# A minibinder against a DUF222 domain-containing protein

The starting design is a 63-residue minibinder that lays its second and third helices against a largely helical surface of its target, a DUF222 domain-containing protein. All structures and binding effects described here are computed, not measured.

Target sequence: MASNELLGHYLNDHLAGSVTGLNLAEQIETENAGTPLGQSMGELVADIGADKATLEHLMEQLGVDKSSVKQTSGWVAEKLSRLRFNDRVTGSEALSRLMEMEMLSVGIEGKLGLWRALQAVAGSGAHPGQLGKGGQPGDVVDLDRLIHRAQDQLEKLESHRLEAAIAAFEER

Starting design: DDDDDEDDVRRLFLFLRRRLGLSFWEALYVAFKVMISLYDPRRAYRRFQIMLRFFREYFRRRR

This is the structural model for those sequences.
Amino acid sequence: MASNELLGHYLNDHLAGSVTGLNLAEQIETENAGTPLGQSMGELVADIGADKATLEHLMEQLGVDKSSVKQTSGWVAEKLSRLRFNDRVTGSEALSRLMEMEMLSVGIEGKLGLWRALQAVAGSGAHPGQLGKGGQPGDVVDLDRLIHRAQDQLEKLESHRLEAAIAAFEER
Amino acid sequence: DDDDDEDDVRRLFLFLRRRLGLSFWEALYVAFKVMISLYDPRRAYRRFQIMLRFFREYFRRRR
């Protein structure tokens, strides 16, 4: 029971982070609407949203309630994320974009760590009924697939991050 | 100064974590949004790099 409570806290922390990560990806998509970057971000938004839904489903299967405090914190983070970066008037839009790409990469690295931690727990035999089904096709979750998805998301984002860096520092 | 920026980032992150009860990742995101709202993009970028260094040290210890 105590180990399930710790796992619940761990999952809730990541769920709250996934809300903020999804919001950031949506912000970047909107800021770049009508461009190839915007189209690529739309694909990432869909992927991140699907991964968030997968985490929510896993939490349901494990009997982990979503924390009301975490949901409130996620709501606060979402409201703050609607503030536009004011550098568009006087600052560097490309540098802001670089920072956004870097922050999103950090978030997806956290998601990769989550999937790997869950895979390690499932492989150890701890609570095999809770996670053991997730390792088979068509069951709760396919952790190998989720790991590969996160790695692919990071690779796509790295390309965008490098393009943003070139744009940000070209005008120096 | 770098020392002032490091202290500001640390204090903000601890405030978000301890006083507001945000998750590690939520606090990181909110701190990010605060830092990118600064008028001076060089200071915003410097503070962001400080934040990333804290984050990467956190994950290095977990590897």

Along binder helix 2, Trp25 meets target His14 and Gly110, Lys33 hydrogen-bonds to target Gln27, and Phe32 rests on target Met99 and Met103. Binder helix 3 brings Ala44, Tyr45 and Phe48 to the same methionine patch. Each new design is made from, and compared with, the best so far, called the template.

## The helical face

Once asparagine stands in place of Trp25 and tyrosine in place of Ser37, both in binder helix 2, the predicted interaction is severely undermined. Asparagine lacks the broad ring that covers target His14 and Gly110, while tyrosine adds bulk where serine only grazes target Phe85 and Asn86. The design cannot be placed reliably on the target, and either substitution could be responsible.

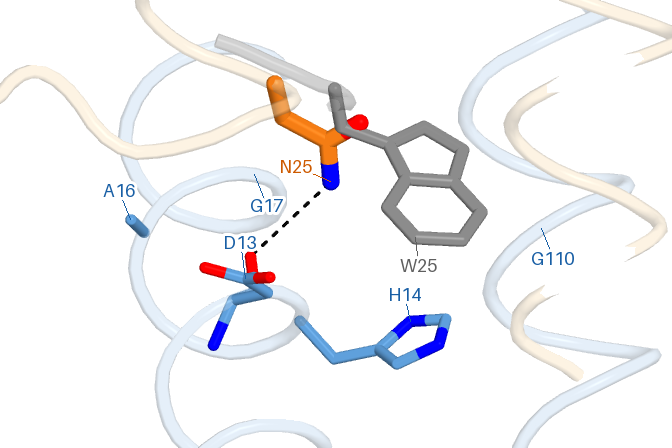
Asparagine (orange) in place of binder Trp25 (gray), with target residues in blue, including Asp13, His14 and Gly110. Dashes in these pictures mark polar contacts in a single prediction; only those that persist from model to model count as bonds in the text.

In the design with arginine in place of binder Phe48, modelled recognition of the target is much poorer. The phenylalanine reaches from helix 3 to target Met99, Glu102 and Met103. No dependable pose emerges for arginine, but the likely cost is putting a charge against two methionines, which suit an aromatic ring.

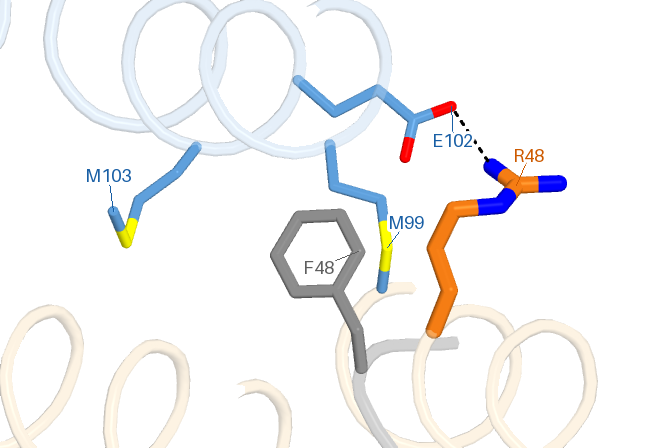
Arginine in place of binder Phe48, with target Met99, Glu102 and Met103.

Consider leucine in place of binder Lys33. Relative to the template, predicted affinity is lowered. Lysine lies against target Ser81 and donates a hydrogen bond to target Gln27, which a leucine side chain cannot do. That loss is a plausible cause, although the new pose is uncertain.

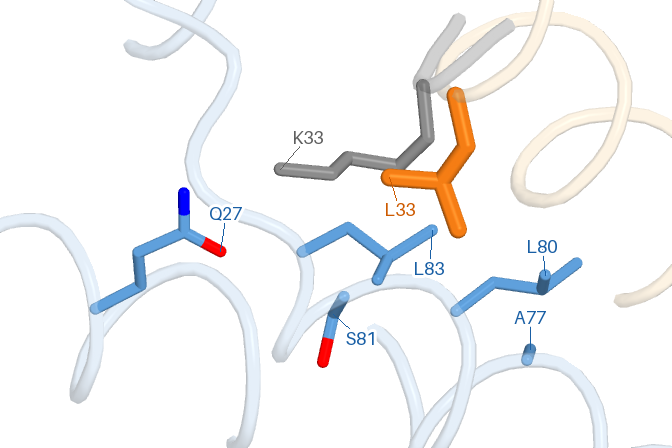
Leucine in place of binder Lys33, with target Gln27, Leu80 and Ser81.

What tyrosine in place of binder Glu26 and glutamate in place of Ala44 produce is far weaker predicted binding. Glu26, in helix 2, touches target Ala16 and hydrogen-bonds to the backbone of target Gly74; Ala44, in helix 3, sits against target Met99. Losing the bond or burying a charge could each hurt, and there is no trustworthy pose to help decide.

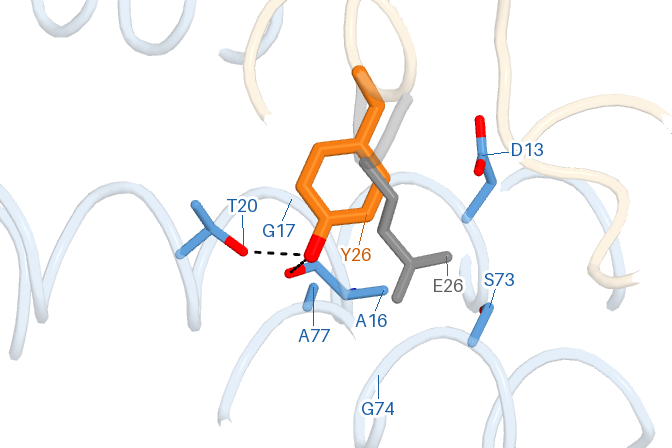
Tyrosine in place of binder Glu26, with target Ala16, Ser73 and Gly74.

From what the model says, tryptophan in place of binder Leu28 with leucine in place of Phe48 likely diminishes binding. The original residues reach target Met103 from helices 2 and 3 respectively. Both replacements are hydrophobic, which suggests that shape also matters here, but the pose is unresolved and their effects cannot be separated. The starting design remains the template.

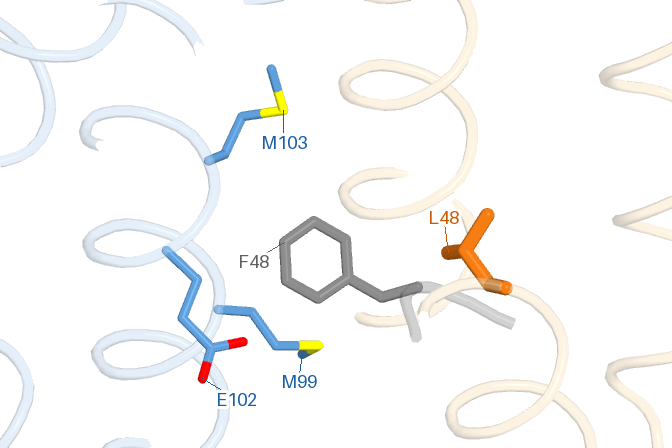
Leucine in place of binder Phe48, laid onto the template's pose, with target Met99, Glu102 and Met103.

## The connecting loop and the periphery

Per the model, with glutamate in place of binder Leu38, binding moves upward. This leucine, in the loop between helices 2 and 3, has no lasting target contact, and glutamate only brushes target Val89 and Thr90. Elsewhere, binder Leu22, Ile36 and Tyr45 gain packing on target Val76, Glu100 and Phe169 respectively, and binder Arg42 no longer sits near the like charge of target Arg172. A polar loop residue may therefore help indirectly, by letting the binder settle differently. This design becomes the template.

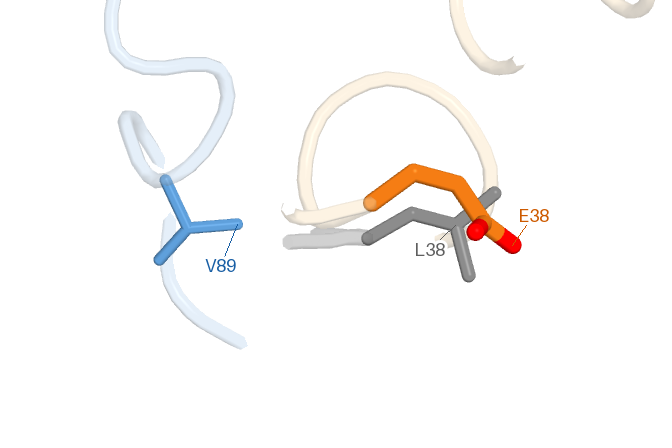
Glutamate in place of binder Leu38, with target Val89.

Once methionine is put in place of binder Ile36 and leucine in place of Met51, the computed interaction is strengthened. Met36, in helix 2, keeps isoleucine's contacts with target Ser96, Met99 and Glu100 and adds target Arg88, perhaps because an unbranched chain reaches farther. Leu51, in helix 3, gives up a faint contact with target Met103. Neither substitution is tested alone, and both are carried forward.

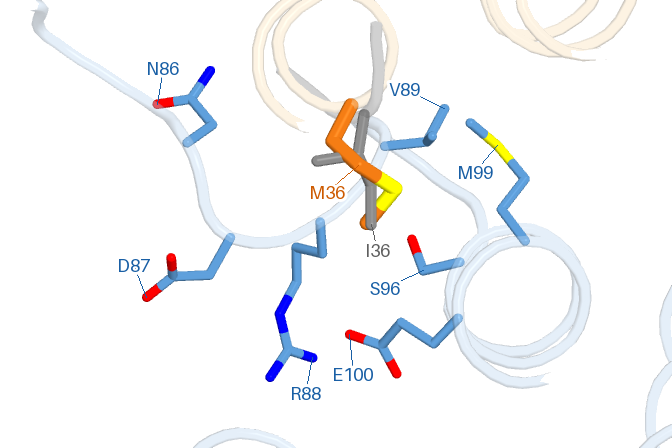
Methionine in place of binder Ile36, with target Arg88, Ser96, Met99 and Glu100.

In the design with aspartate in place of binder Tyr58 and valine in place of Arg62, predicted recognition is essentially intact. These positions near the end of helix 3 make no steady contact before or after, which probably explains why such different chemistry is tolerated. The template stays as it is.

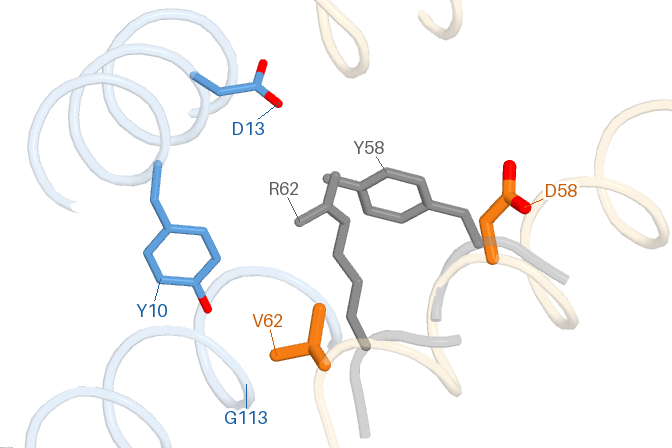
Valine in place of binder Arg62 and aspartate in place of Tyr58, with target Tyr10, Asp13 and Gly113.

## Around the methionine patch

Consider histidine in place of binder Lys33, leucine in place of Met36 and histidine in place of Tyr45. Expected affinity is lowered. His33 touches target Leu80 but loses the bond to target Gln27, and Leu36 no longer reaches target Arg88 or Glu100. Where Tyr45 spans target Leu95, Leu98, Met99 and Phe169 and hydrogen-bonds to Glu102, His45 keeps only Leu95. Shorter reach at any of these positions could explain the result.

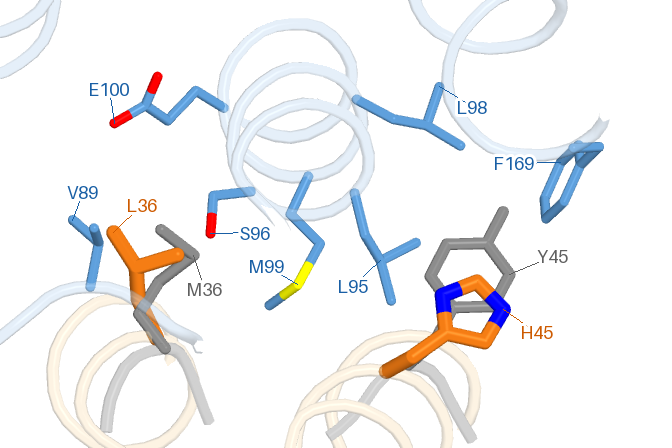
Leucine in place of binder Met36 and histidine in place of Tyr45, with target Leu95, Ser96, Met99 and Phe169.

What arginine in place of binder Lys33 and valine in place of Phe48 produce is weaker modelled binding. Arginine keeps the hydrogen bond to target Gln27 and adds one to Asn23. Valine retains target Met99 but loses Glu102 and Met103, and the whole binder shifts. The missing ring is a reasonable suspect, given the other substitutions at position 48, though arginine may contribute.

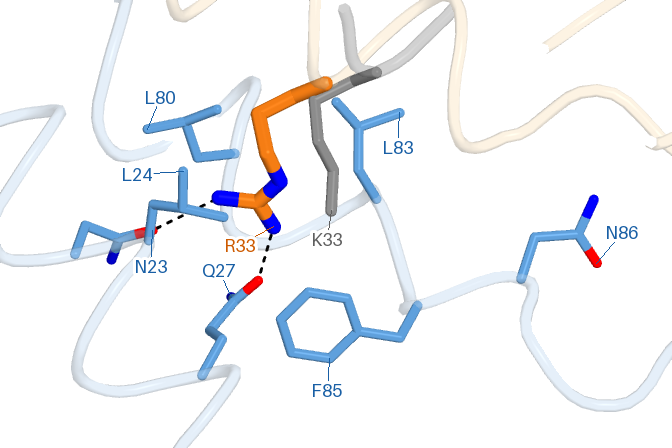
Arginine in place of binder Lys33, with target Asn23, Gln27 and Leu80.

From what the model says, isoleucine in place of binder Ala44 likely diminishes binding sharply. In the current template, alanine nestles against target Val89. Isoleucine meets target Met99 instead, while binder Tyr45 loses target Leu98 and Phe169, and binder Met36 trades target Glu100 for Phe85. The inference is that space is tight, so even a hydrophobic addition can pry its neighbours away.

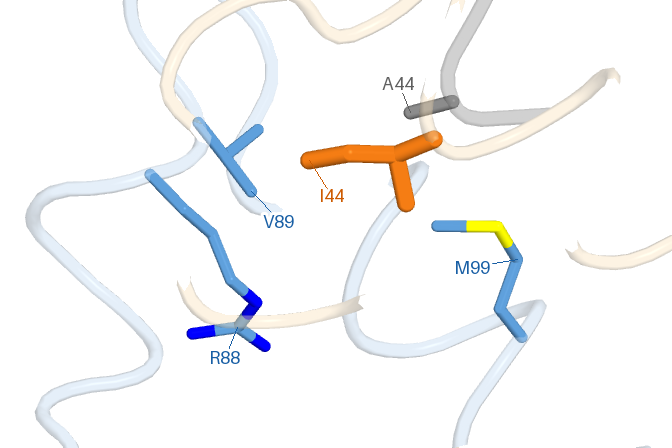
Isoleucine in place of binder Ala44, with target Arg88, Val89 and Met99.

## The polar rim and the aromatic core

Per the model, with glycine in place of binder Ser37, threonine in place of Tyr39 and arginine in place of Phe59, binding moves upward. Phe59, in helix 3, has no stable contact in this template, whereas arginine forms a salt bridge with target Glu109. Glycine gives up serine's hydrogen bond to the backbone of target Asn86, and loop residue 39 skims target Thr90 as before. The charge pair is the most visible gain, but its share is not isolated. All three substitutions enter the template.

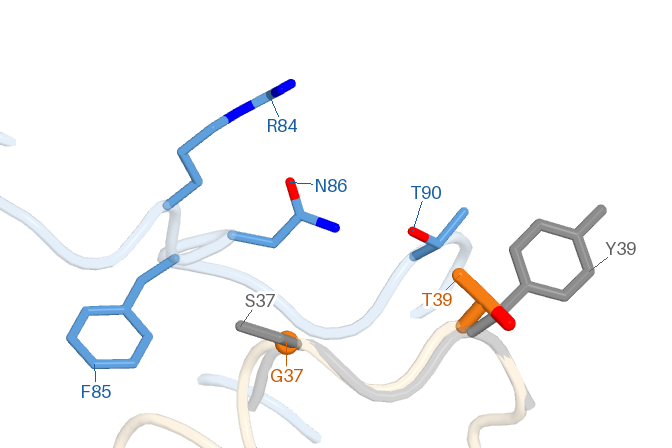
Glycine in place of binder Ser37 and threonine in place of Tyr39, with target Phe85, Asn86 and Thr90.

Once glutamate is set in place of Val30 and lysine in place of Gly37, both in binder helix 2, the predicted interaction is undermined. Each original residue touches the target only lightly, whereas Glu30 presses on target Leu80 and Lys37 on target Leu83 and Arg84. However, binder Lys33 loses its bond to target Gln27. Charged side chains against leucines may be poor compensation for that bond.

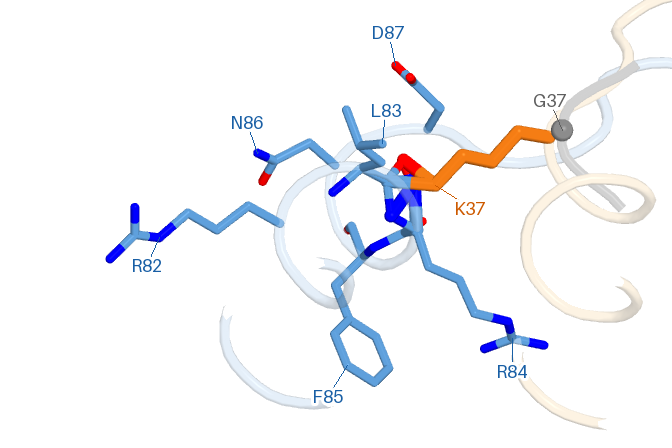
Lysine in place of binder Gly37, with target Leu83, Arg84 and Asn86.

In the design with alanine in place of binder Phe32 and methionine in place of Ala44, computed recognition is far poorer. Phe32 covers target Leu24, Met99, Glu100 and Met103, of which alanine keeps only Met103. Met44 exchanges target Val89 for Thr90, Leu95 and Met99, while binder Tyr45 loses target Leu95 and Leu98. The pair probably leaves a hollow at one site and crowds the other.

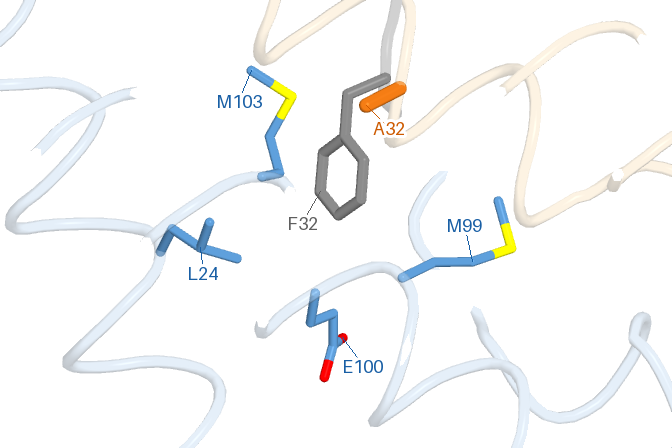
Alanine in place of binder Phe32, with target Leu24, Met99, Glu100 and Met103.

Consider phenylalanine in place of binder Leu28 and lysine in place of Tyr45. Predicted affinity is greatly lowered. Phe28 keeps target Met103 and adds Val106, but Lys45 holds only target Phe169, abandoning Leu95, Leu98 and Met99. Binder Gln49 also loses its hydrogen bond to target Glu102. A slender, charged chain seems a poor cover for this nonpolar surface, although the bulkier residue 28 may share the blame.

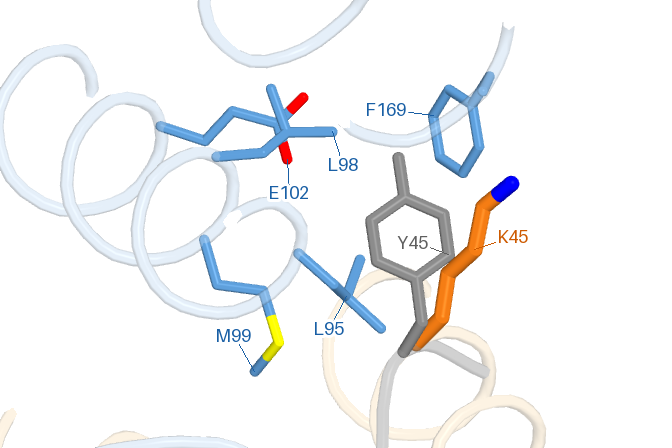
Lysine in place of binder Tyr45, with target Leu95, Leu98, Met99 and Phe169.

What arginine in place of binder Lys33, lysine in place of Gly37 and tyrosine in place of Arg59 produce is weaker predicted binding. Arg33 still bonds to target Gln27, but the template's salt bridge to target Asp87 passes from binder position 33 to 37. Tyr59 lies against target Gly110 and hydrogen-bonds to its backbone, giving up the bridge to target Glu109. That lost charge pair may matter, though the other substitutions also appear in earlier unfavorable designs.

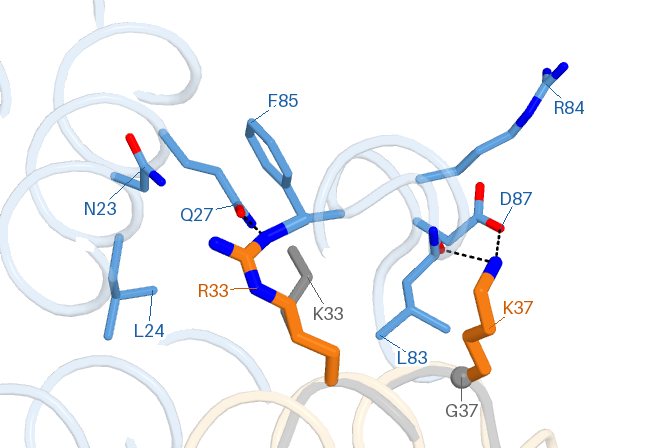
Arginine in place of binder Lys33 and lysine in place of Gly37, with target Gln27, Leu83 and Asp87.

From what the model says, glutamine in place of binder Glu38 with isoleucine in place of Phe54 likely enhances binding. Glutamine grazes target Val89 and Thr90 just as glutamate does, and position 54, in helix 3, has no steady contact either way. Elsewhere, binder Leu22 and Glu26 engage target Thr72 and binder Phe55 meets target Glu109, while binder Gln49 loses its bond to target Glu102. The substituted residues' own contacts do not explain the gain. Both substitutions are kept.

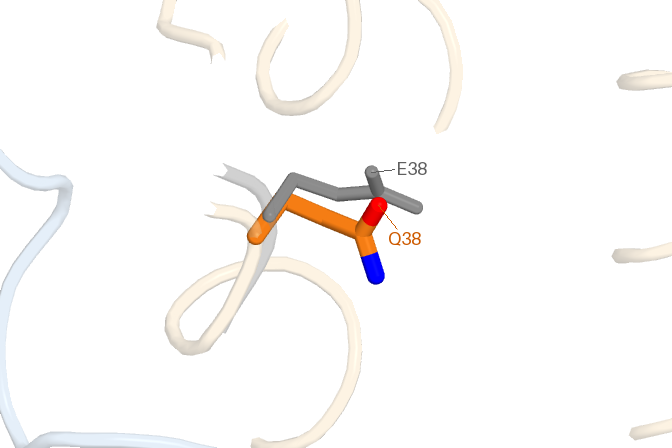
Glutamine in place of binder Glu38, with no target residue near enough to be drawn.

## The interface as a whole

This last design is the best overall, with a confidently modelled interface and far better predicted binding than the start. It carries Met36, Gly37, Gln38, Thr39, Leu51, Ile54 and Arg59.

Final design: DDDDDEDDVRRLFLFLRRRLGLSFWEALYVAFKVMMGQTDPRRAYRRFQILLRIFREYRRRRR

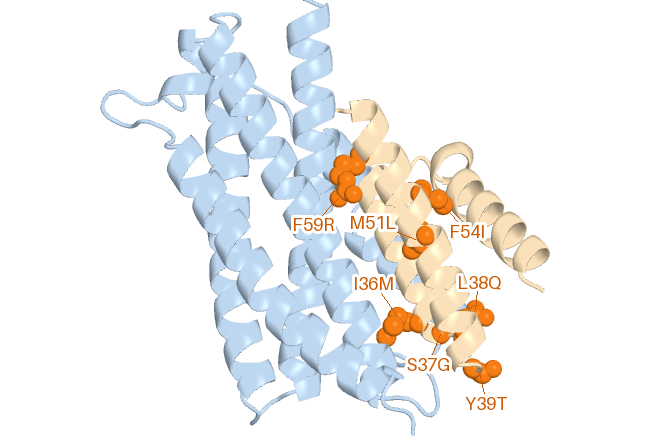
The final complex, with the target pale blue, the binder pale orange and side chains that differ from the start as orange spheres.

The predictions favor an aromatic core on the binder: Phe32 and Phe48 over target Met99 and Met103, Tyr45 across target Leu95, Leu98 and Phe169, and Trp25 against target His14 and Gly110. Of these, only Phe48 is tested alone. Beside the rings, they favor a small alanine at binder position 44 and a Lys33 that hydrogen-bonds to target Gln27.

Around that core, the favored binders have a polar residue at loop position 38. They also have a flexible Met36 reaching target Arg88 and a positive Arg59 opposite target Glu109, though both arrive alongside other substitutions.

The predictions argue against shrinking or charging the core aromatics, enlarging binder position 44 or losing the bond to target Gln27, and less directly against large side chains at binder position 37. They favor keeping the close fit over the target's methionines while adjusting the loop and rim around it.